User: The target is the sporulation protein YabP from Eubacteriales, or possibly one domain of it. The site is mostly strands, with greasy side chains interspersed among lysines and acids. How can an antibody Fv cover the former while accommodating the charges?

Target sequence: MIHITQRAHMSLTGLEKVISMEPELVEVETTADHLAIKGQNLHAEKLDMEKGELQLTGTIQGMLYSDKKGKKKAAAIAKRLFR

Starting antibody: VH: EVQLQQSGPELVKPGASVKMSCKASGYSFTGDFMHWVKQKPGQGLEWIGYIILNSGYTKYNEKFKGKATLTSDKSSSTAYMELSSLTSEDSAVYYCARGVDLEYWGQGTLVTVSA VL: DIVMTQSPATLSVTPGDRVSLSCRASQSVFDLLHWYRQKSHESPRLLIKYATKLESGIPSRFSGSGSGSDFTLSINSVEPEDVGVYYCQNGLSSPKTFGSGTKLEIK

Reply: It needs nonpolar surfaces of matching shape, and partners or water for the polar groups. Every structure and outcome here is a model's prediction, not an experimental measurement. Numbering runs sequentially along each chain, not by an antibody convention.

User: The first round puts threonine in place of light-chain Leu92, in CDR-L3. The leucine rests against the target's Met21, and their backbones share a hydrogen bond. What happens?

Reply: The variant is a far poorer predicted binder than the start, with no reliable placement on the target. Threonine is shorter, more polar and branched near the backbone, so it probably cannot cover the methionine as leucine does.

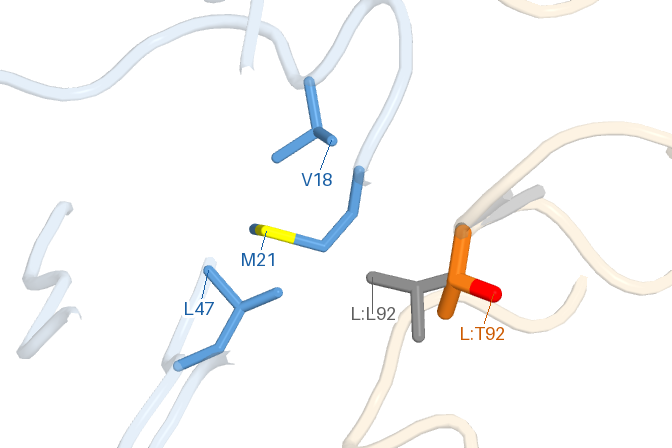
Threonine in place of light-chain Leu92, overlaid on the earlier pose near Val18, Met21 and Leu47, with the old side chain gray, the new one orange and target residues blue. Throughout, dashed lines are the polar contacts of just the one model drawn; the description keeps to bonds found in a majority of the models.

User: What about histidine in place of light-chain Tyr50, which lies against the target's Met49 from CDR-L2?

Reply: That is predicted to be harmful. Histidine still meets Met49, but heavy-chain Asp101 loses its salt bridge to the target's Lys17. The smaller, more polar ring may support this part of the interface less well.

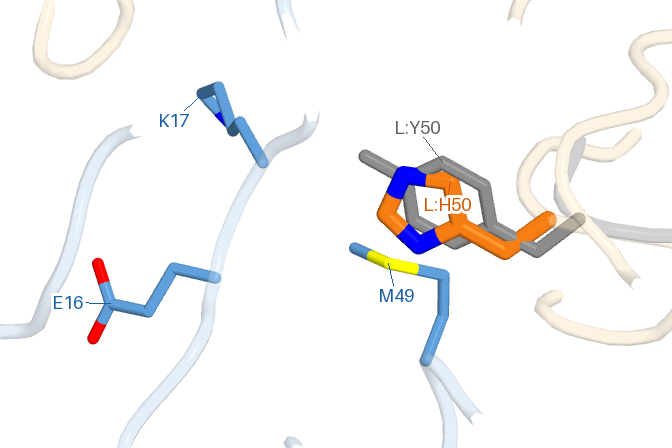
Histidine in place of light-chain Tyr50, with the target's Glu16, Lys17 and Met49.

User: In CDR-H3, heavy-chain Val100 touches the target's Lys17 and Ile19. How does leucine fare in its place?

Reply: It is predicted to be strongly deleterious, and the complex has no dependable pose. Both residues are hydrophobic, so shape is the likely issue: leucine reaches farther and may crowd a space that suits valine.

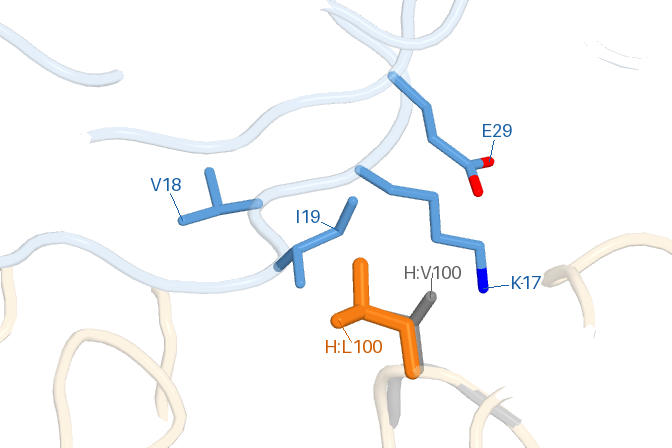
Leucine in place of heavy-chain Val100, overlaid on the earlier pose near the target's Lys17, Val18, Ile19 and Glu29.

User: And leucine in place of light-chain Phe30? That CDR-L1 ring lies along the target's strand from Ala44 to Leu47.

Reply: This gives a much poorer predicted binder, with no convincing docked arrangement. A broad, flat ring can presumably cover the strand in a way that leucine cannot.

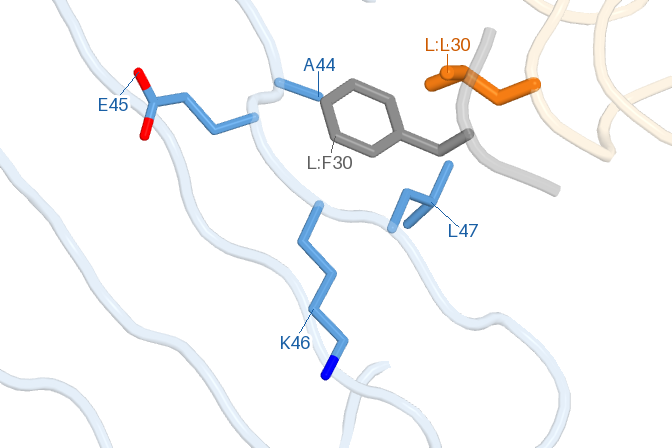
Leucine in place of light-chain Phe30, with the target's Ala44, Glu45, Lys46 and Leu47.

User: Next is aspartate in place of heavy-chain Tyr57, a CDR-H2 residue that only grazes the target's Leu25 and Glu27.

Reply: The replacement is predicted to be beneficial, and it is carried forward in the best design so far. The aspartate makes no lasting target contact, but heavy-chain Tyr50 now meets the target's Ile19. The benefit may be indirect, with the loss of a bulky ring letting nearby residues settle closer.

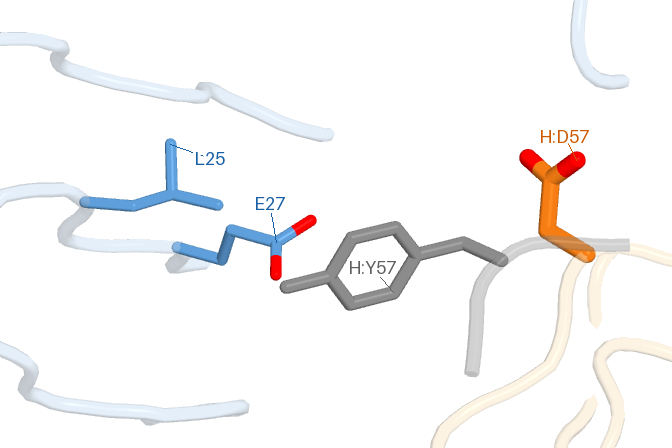
Aspartate in place of heavy-chain Tyr57, with the target's Leu25 and Glu27.

User: On that design, light-chain Ser94 in CDR-L3 hydrogen-bonds through its backbone to the target's Glu22. What does aspartate do in its place?

Reply: It is predicted to be neutral and is not kept. The backbone bond survives, as it needs no particular side chain. The new acid sits near Glu22 and heavy-chain Tyr50 loses touch with Ile19, yet neither has an evident net cost.

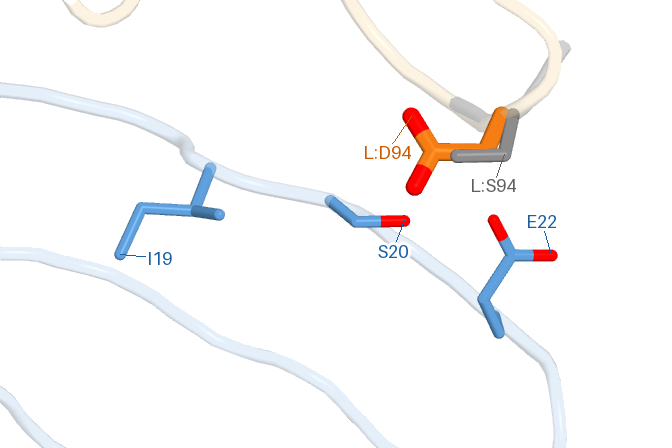
Aspartate in place of light-chain Ser94, with the target's Ile19, Ser20 and Glu22.

User: Suppose phenylalanine goes in place of light-chain Leu92, with its side-chain and backbone contacts to the target's Met21.

Reply: That makes a poorer predicted binder than the best design so far. The ring reaches Met21, Ala44 and Leu47, and light-chain Phe30 gains the target's Glu45, but the pose shifts. The backbone bonds to Met21 and Glu22 disappear, as do the contacts of light-chain Leu32 with Val18 and heavy-chain Tyr50 with Ile19. Taken with threonine, this suggests that leucine is big enough to cover Met21 without displacing the loop.

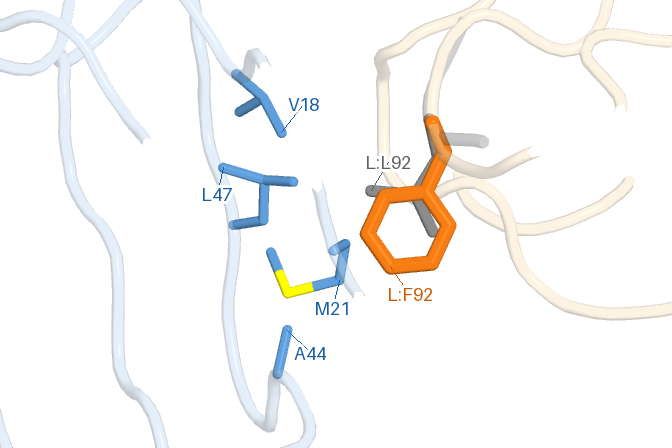
Phenylalanine in place of light-chain Leu92, with the target's Val18, Met21, Ala44 and Leu47.

User: What of aspartate in place of heavy-chain Tyr50, the CDR-H2 residue now touching the target's Ile19?

Reply: The replacement is predicted to be deleterious. Aspartate finds no consistent partner on the target, and a short, charged side chain is probably poor cover for an isoleucine.

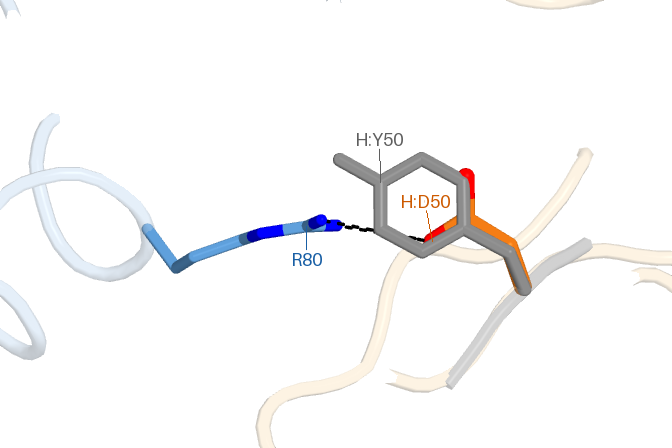
Aspartate in place of heavy-chain Tyr50, with the old binder overlaid on the new pose and the target's Arg80 drawn.

User: Light-chain Asp31, in CDR-L1, touches the target's Asp48 and Met49 and hydrogen-bonds to the Met49 backbone, leaving like charges close together. How does asparagine do in its place?

Reply: It is predicted to be harmful. Asparagine keeps the hydrogen bond and packing with Met49, and light-chain Thr52 gains a hydrogen bond to the target's Glu50. The like-charge pairing goes, along with the Asp48 contact. These changes do not clearly explain the result, though a charged acceptor may make the stronger backbone bond.

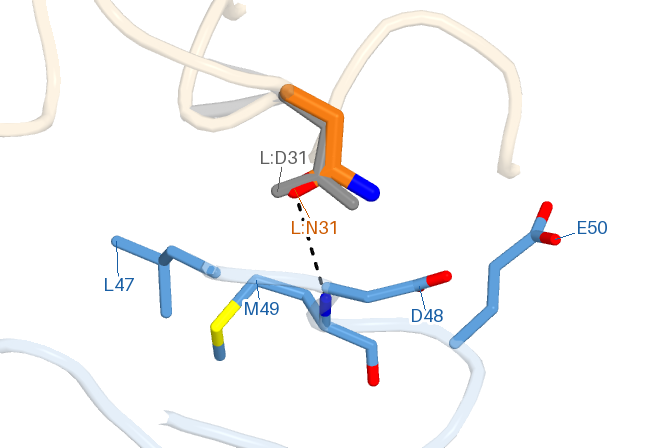
Asparagine in place of light-chain Asp31, with the target's Leu47, Asp48, Met49 and Glu50.

User: And alanine in place of light-chain Phe30, which in the best design so far contacts the target's Ala44 and Leu47?

Reply: A far poorer predicted binder results, and its position on the target is uncertain. A methyl group likely leaves most of the ring's footprint bare.

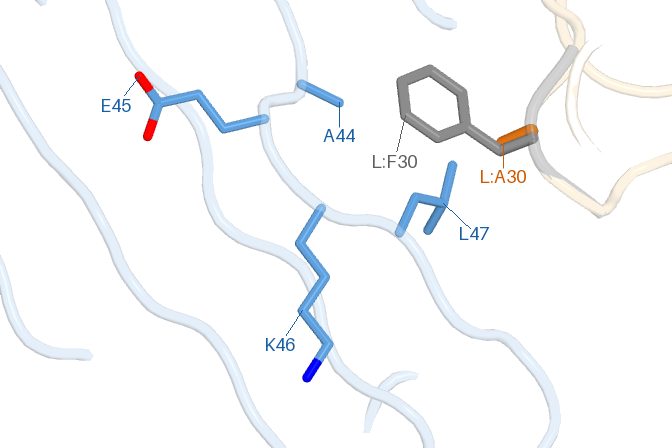
Alanine in place of light-chain Phe30, overlaid on the earlier pose beside the target's Ala44, Glu45, Lys46 and Leu47.

User: How about tryptophan in place of light-chain Tyr50, against the target's Met49?

Reply: This is predicted to be deleterious. Tryptophan keeps the Met49 contact, so the contacts offer no explanation. With both a smaller and a larger ring faring worse, tyrosine's dimensions or hydroxyl may be what suits the spot.

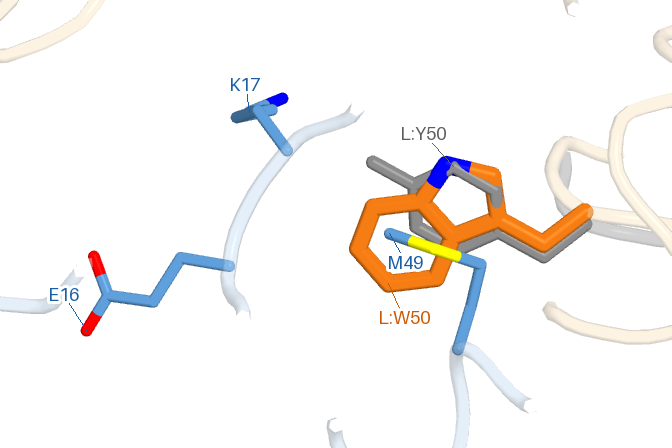
Tryptophan in place of light-chain Tyr50, with the target's Glu16, Lys17 and Met49.

User: Another round puts serine in place of light-chain Phe30, the ring over the target's Ala44 and Leu47.

Reply: Serine is predicted to be very harmful. It touches Leu47 but no longer reaches Ala44. Leucine, alanine and serine all lack a wide aromatic face, which seems to be what this strand calls for.

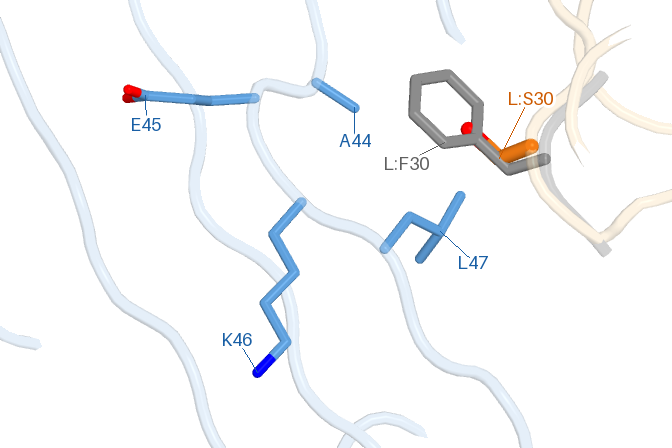
Serine in place of light-chain Phe30, with the target's Ala44, Glu45, Lys46 and Leu47.

User: In CDR-H1, heavy-chain Phe33 sits against the target's Ile19. What follows from leucine in its place?

Reply: The variant is a better predicted binder and becomes the best design so far, carrying both Leu33 and Asp57 in the heavy chain. Leucine keeps the Ile19 contact. No new interaction accounts for the gain, but a smaller, more flexible hydrophobic group may fit the isoleucine more comfortably.

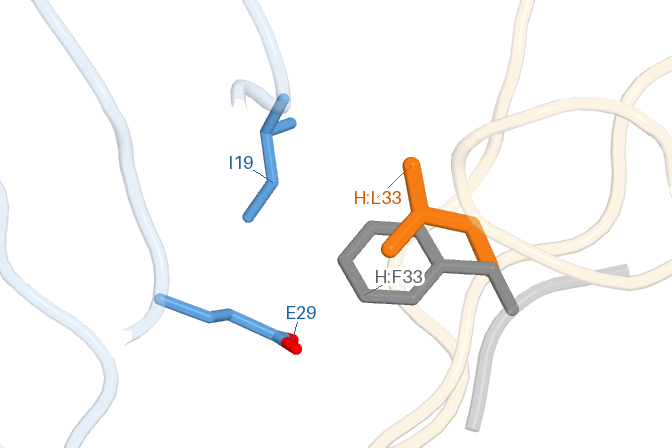
Leucine in place of heavy-chain Phe33, with the target's Ile19 and Glu29.

User: Then what about serine in place of that heavy-chain Leu33, still the neighbor of the target's Ile19?

Reply: It is predicted to be severely deleterious. Serine has no stable target contact, heavy-chain Tyr50 loses Ile19, and heavy-chain Asp101 and Glu103 lose their salt bridges to the target's Lys17. Light-chain Ser94 gains a hydrogen bond to Glu22, which does not compensate. The position apparently needs enough nonpolar bulk to reach Ile19, and the neighboring contacts may depend on it.

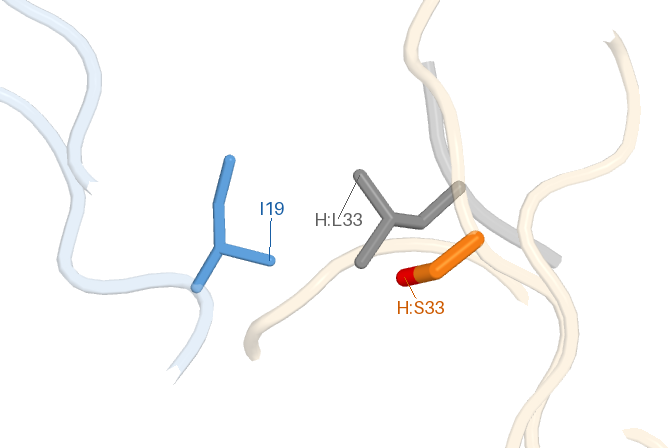
Serine in place of heavy-chain Leu33, with the target's Ile19.

User: Heavy-chain Gly31, also in CDR-H1, just brushes the target's Glu29 and Lys68. How does alanine fare in its place?

Reply: Alanine is predicted to be harmless, but brings no gain and is not retained. It skims the same residues, suggesting that this edge has room for a methyl group and little use for it.

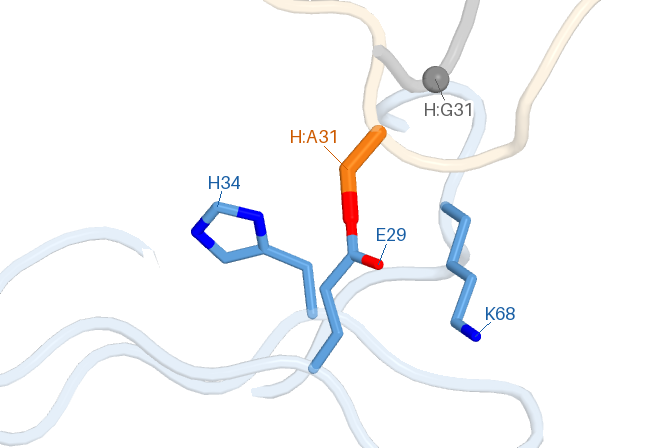
Alanine in place of heavy-chain Gly31, with the target's Glu29, His34 and Lys68.

User: And tryptophan in place of heavy-chain Asp101, which forms a salt bridge from CDR-H3 to the target's Lys17?

Reply: That yields a much poorer predicted binder. Tryptophan leans against Lys17 but cannot pair with its charge, and the heavy-chain Glu103 salt bridge goes too. Heavy-chain Tyr50 loses Ile19, while light-chain Lys49 is no longer near Lys17 and light-chain Ser94 gains a hydrogen bond to Glu22. Lost charge pairing and added bulk probably both contribute.

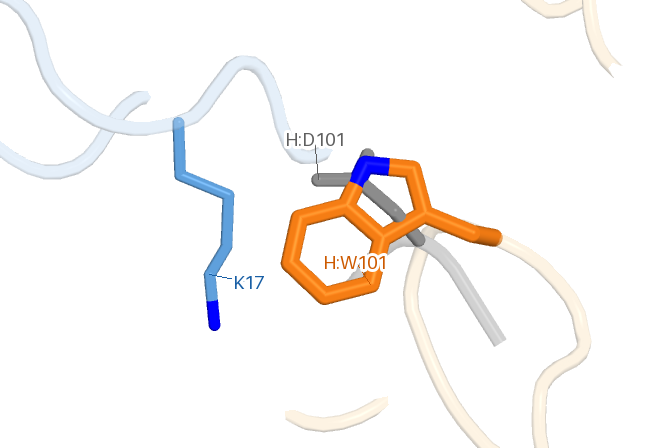
Tryptophan in place of heavy-chain Asp101, with the target's Lys17.

User: Which design comes out best overall?

Reply: The one with aspartate in place of heavy-chain Tyr57 and leucine in place of heavy-chain Phe33. It is a far better predicted binder than the start, and its interface is modelled with confidence.

Final antibody: VH: EVQLQQSGPELVKPGASVKMSCKASGYSFTGDLMHWVKQKPGQGLEWIGYIILNSGDTKYNEKFKGKATLTSDKSSSTAYMELSSLTSEDSAVYYCARGVDLEYWGQGTLVTVSA VL: DIVMTQSPATLSVTPGDRVSLSCRASQSVFDLLHWYRQKSHESPRLLIKYATKLESGIPSRFSGSGSGSDFTLSINSVEPEDVGVYYCQNGLSSPKTFGSGTKLEIK

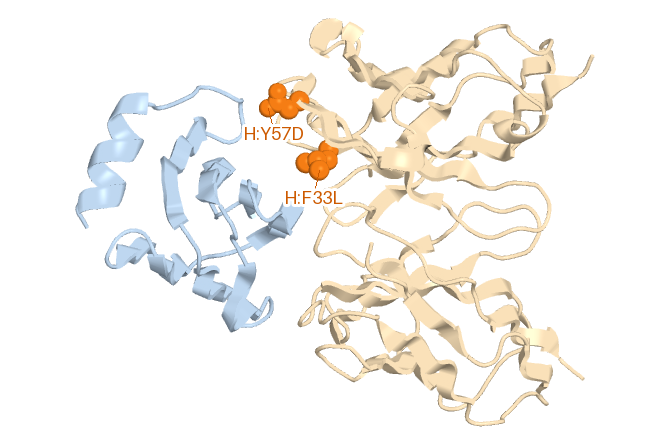
The whole final complex, with the target pale blue, the binder pale orange and the side chains that differ from the start as orange spheres.

User: So what does this target want from a binder?

Reply: The predictions favor closely fitted hydrophobic side chains. Around the target's Ile19, that means heavy-chain Leu33, Tyr50 and the compact Val100. In the light chain, it means the aromatic Phe30 over Ala44 to Leu47, Leu92 against Met21, and Tyr50 against Met49. Light-chain Leu32 also lies against Val18, Leu47 and Met49, though it is untested.

Among polar contacts, they favor heavy-chain Asp101 and Glu103 beside the target's Lys17, light-chain Asp31 at the Met49 backbone, and CDR-L3 positioned to hydrogen-bond along Ile19 to Glu22. At the margins, aspartate is preferred to tyrosine at heavy-chain position 57, while heavy-chain position 31 and light-chain position 94 tolerate the replacements tried.

They argue against small or polar residues at the hydrophobic contacts, against extra bulk at heavy-chain position 100 or light-chain positions 50 and 92, and against trading the Lys17 salt bridges for a large ring. Nor do they support removing a charge merely because a like charge is nearby.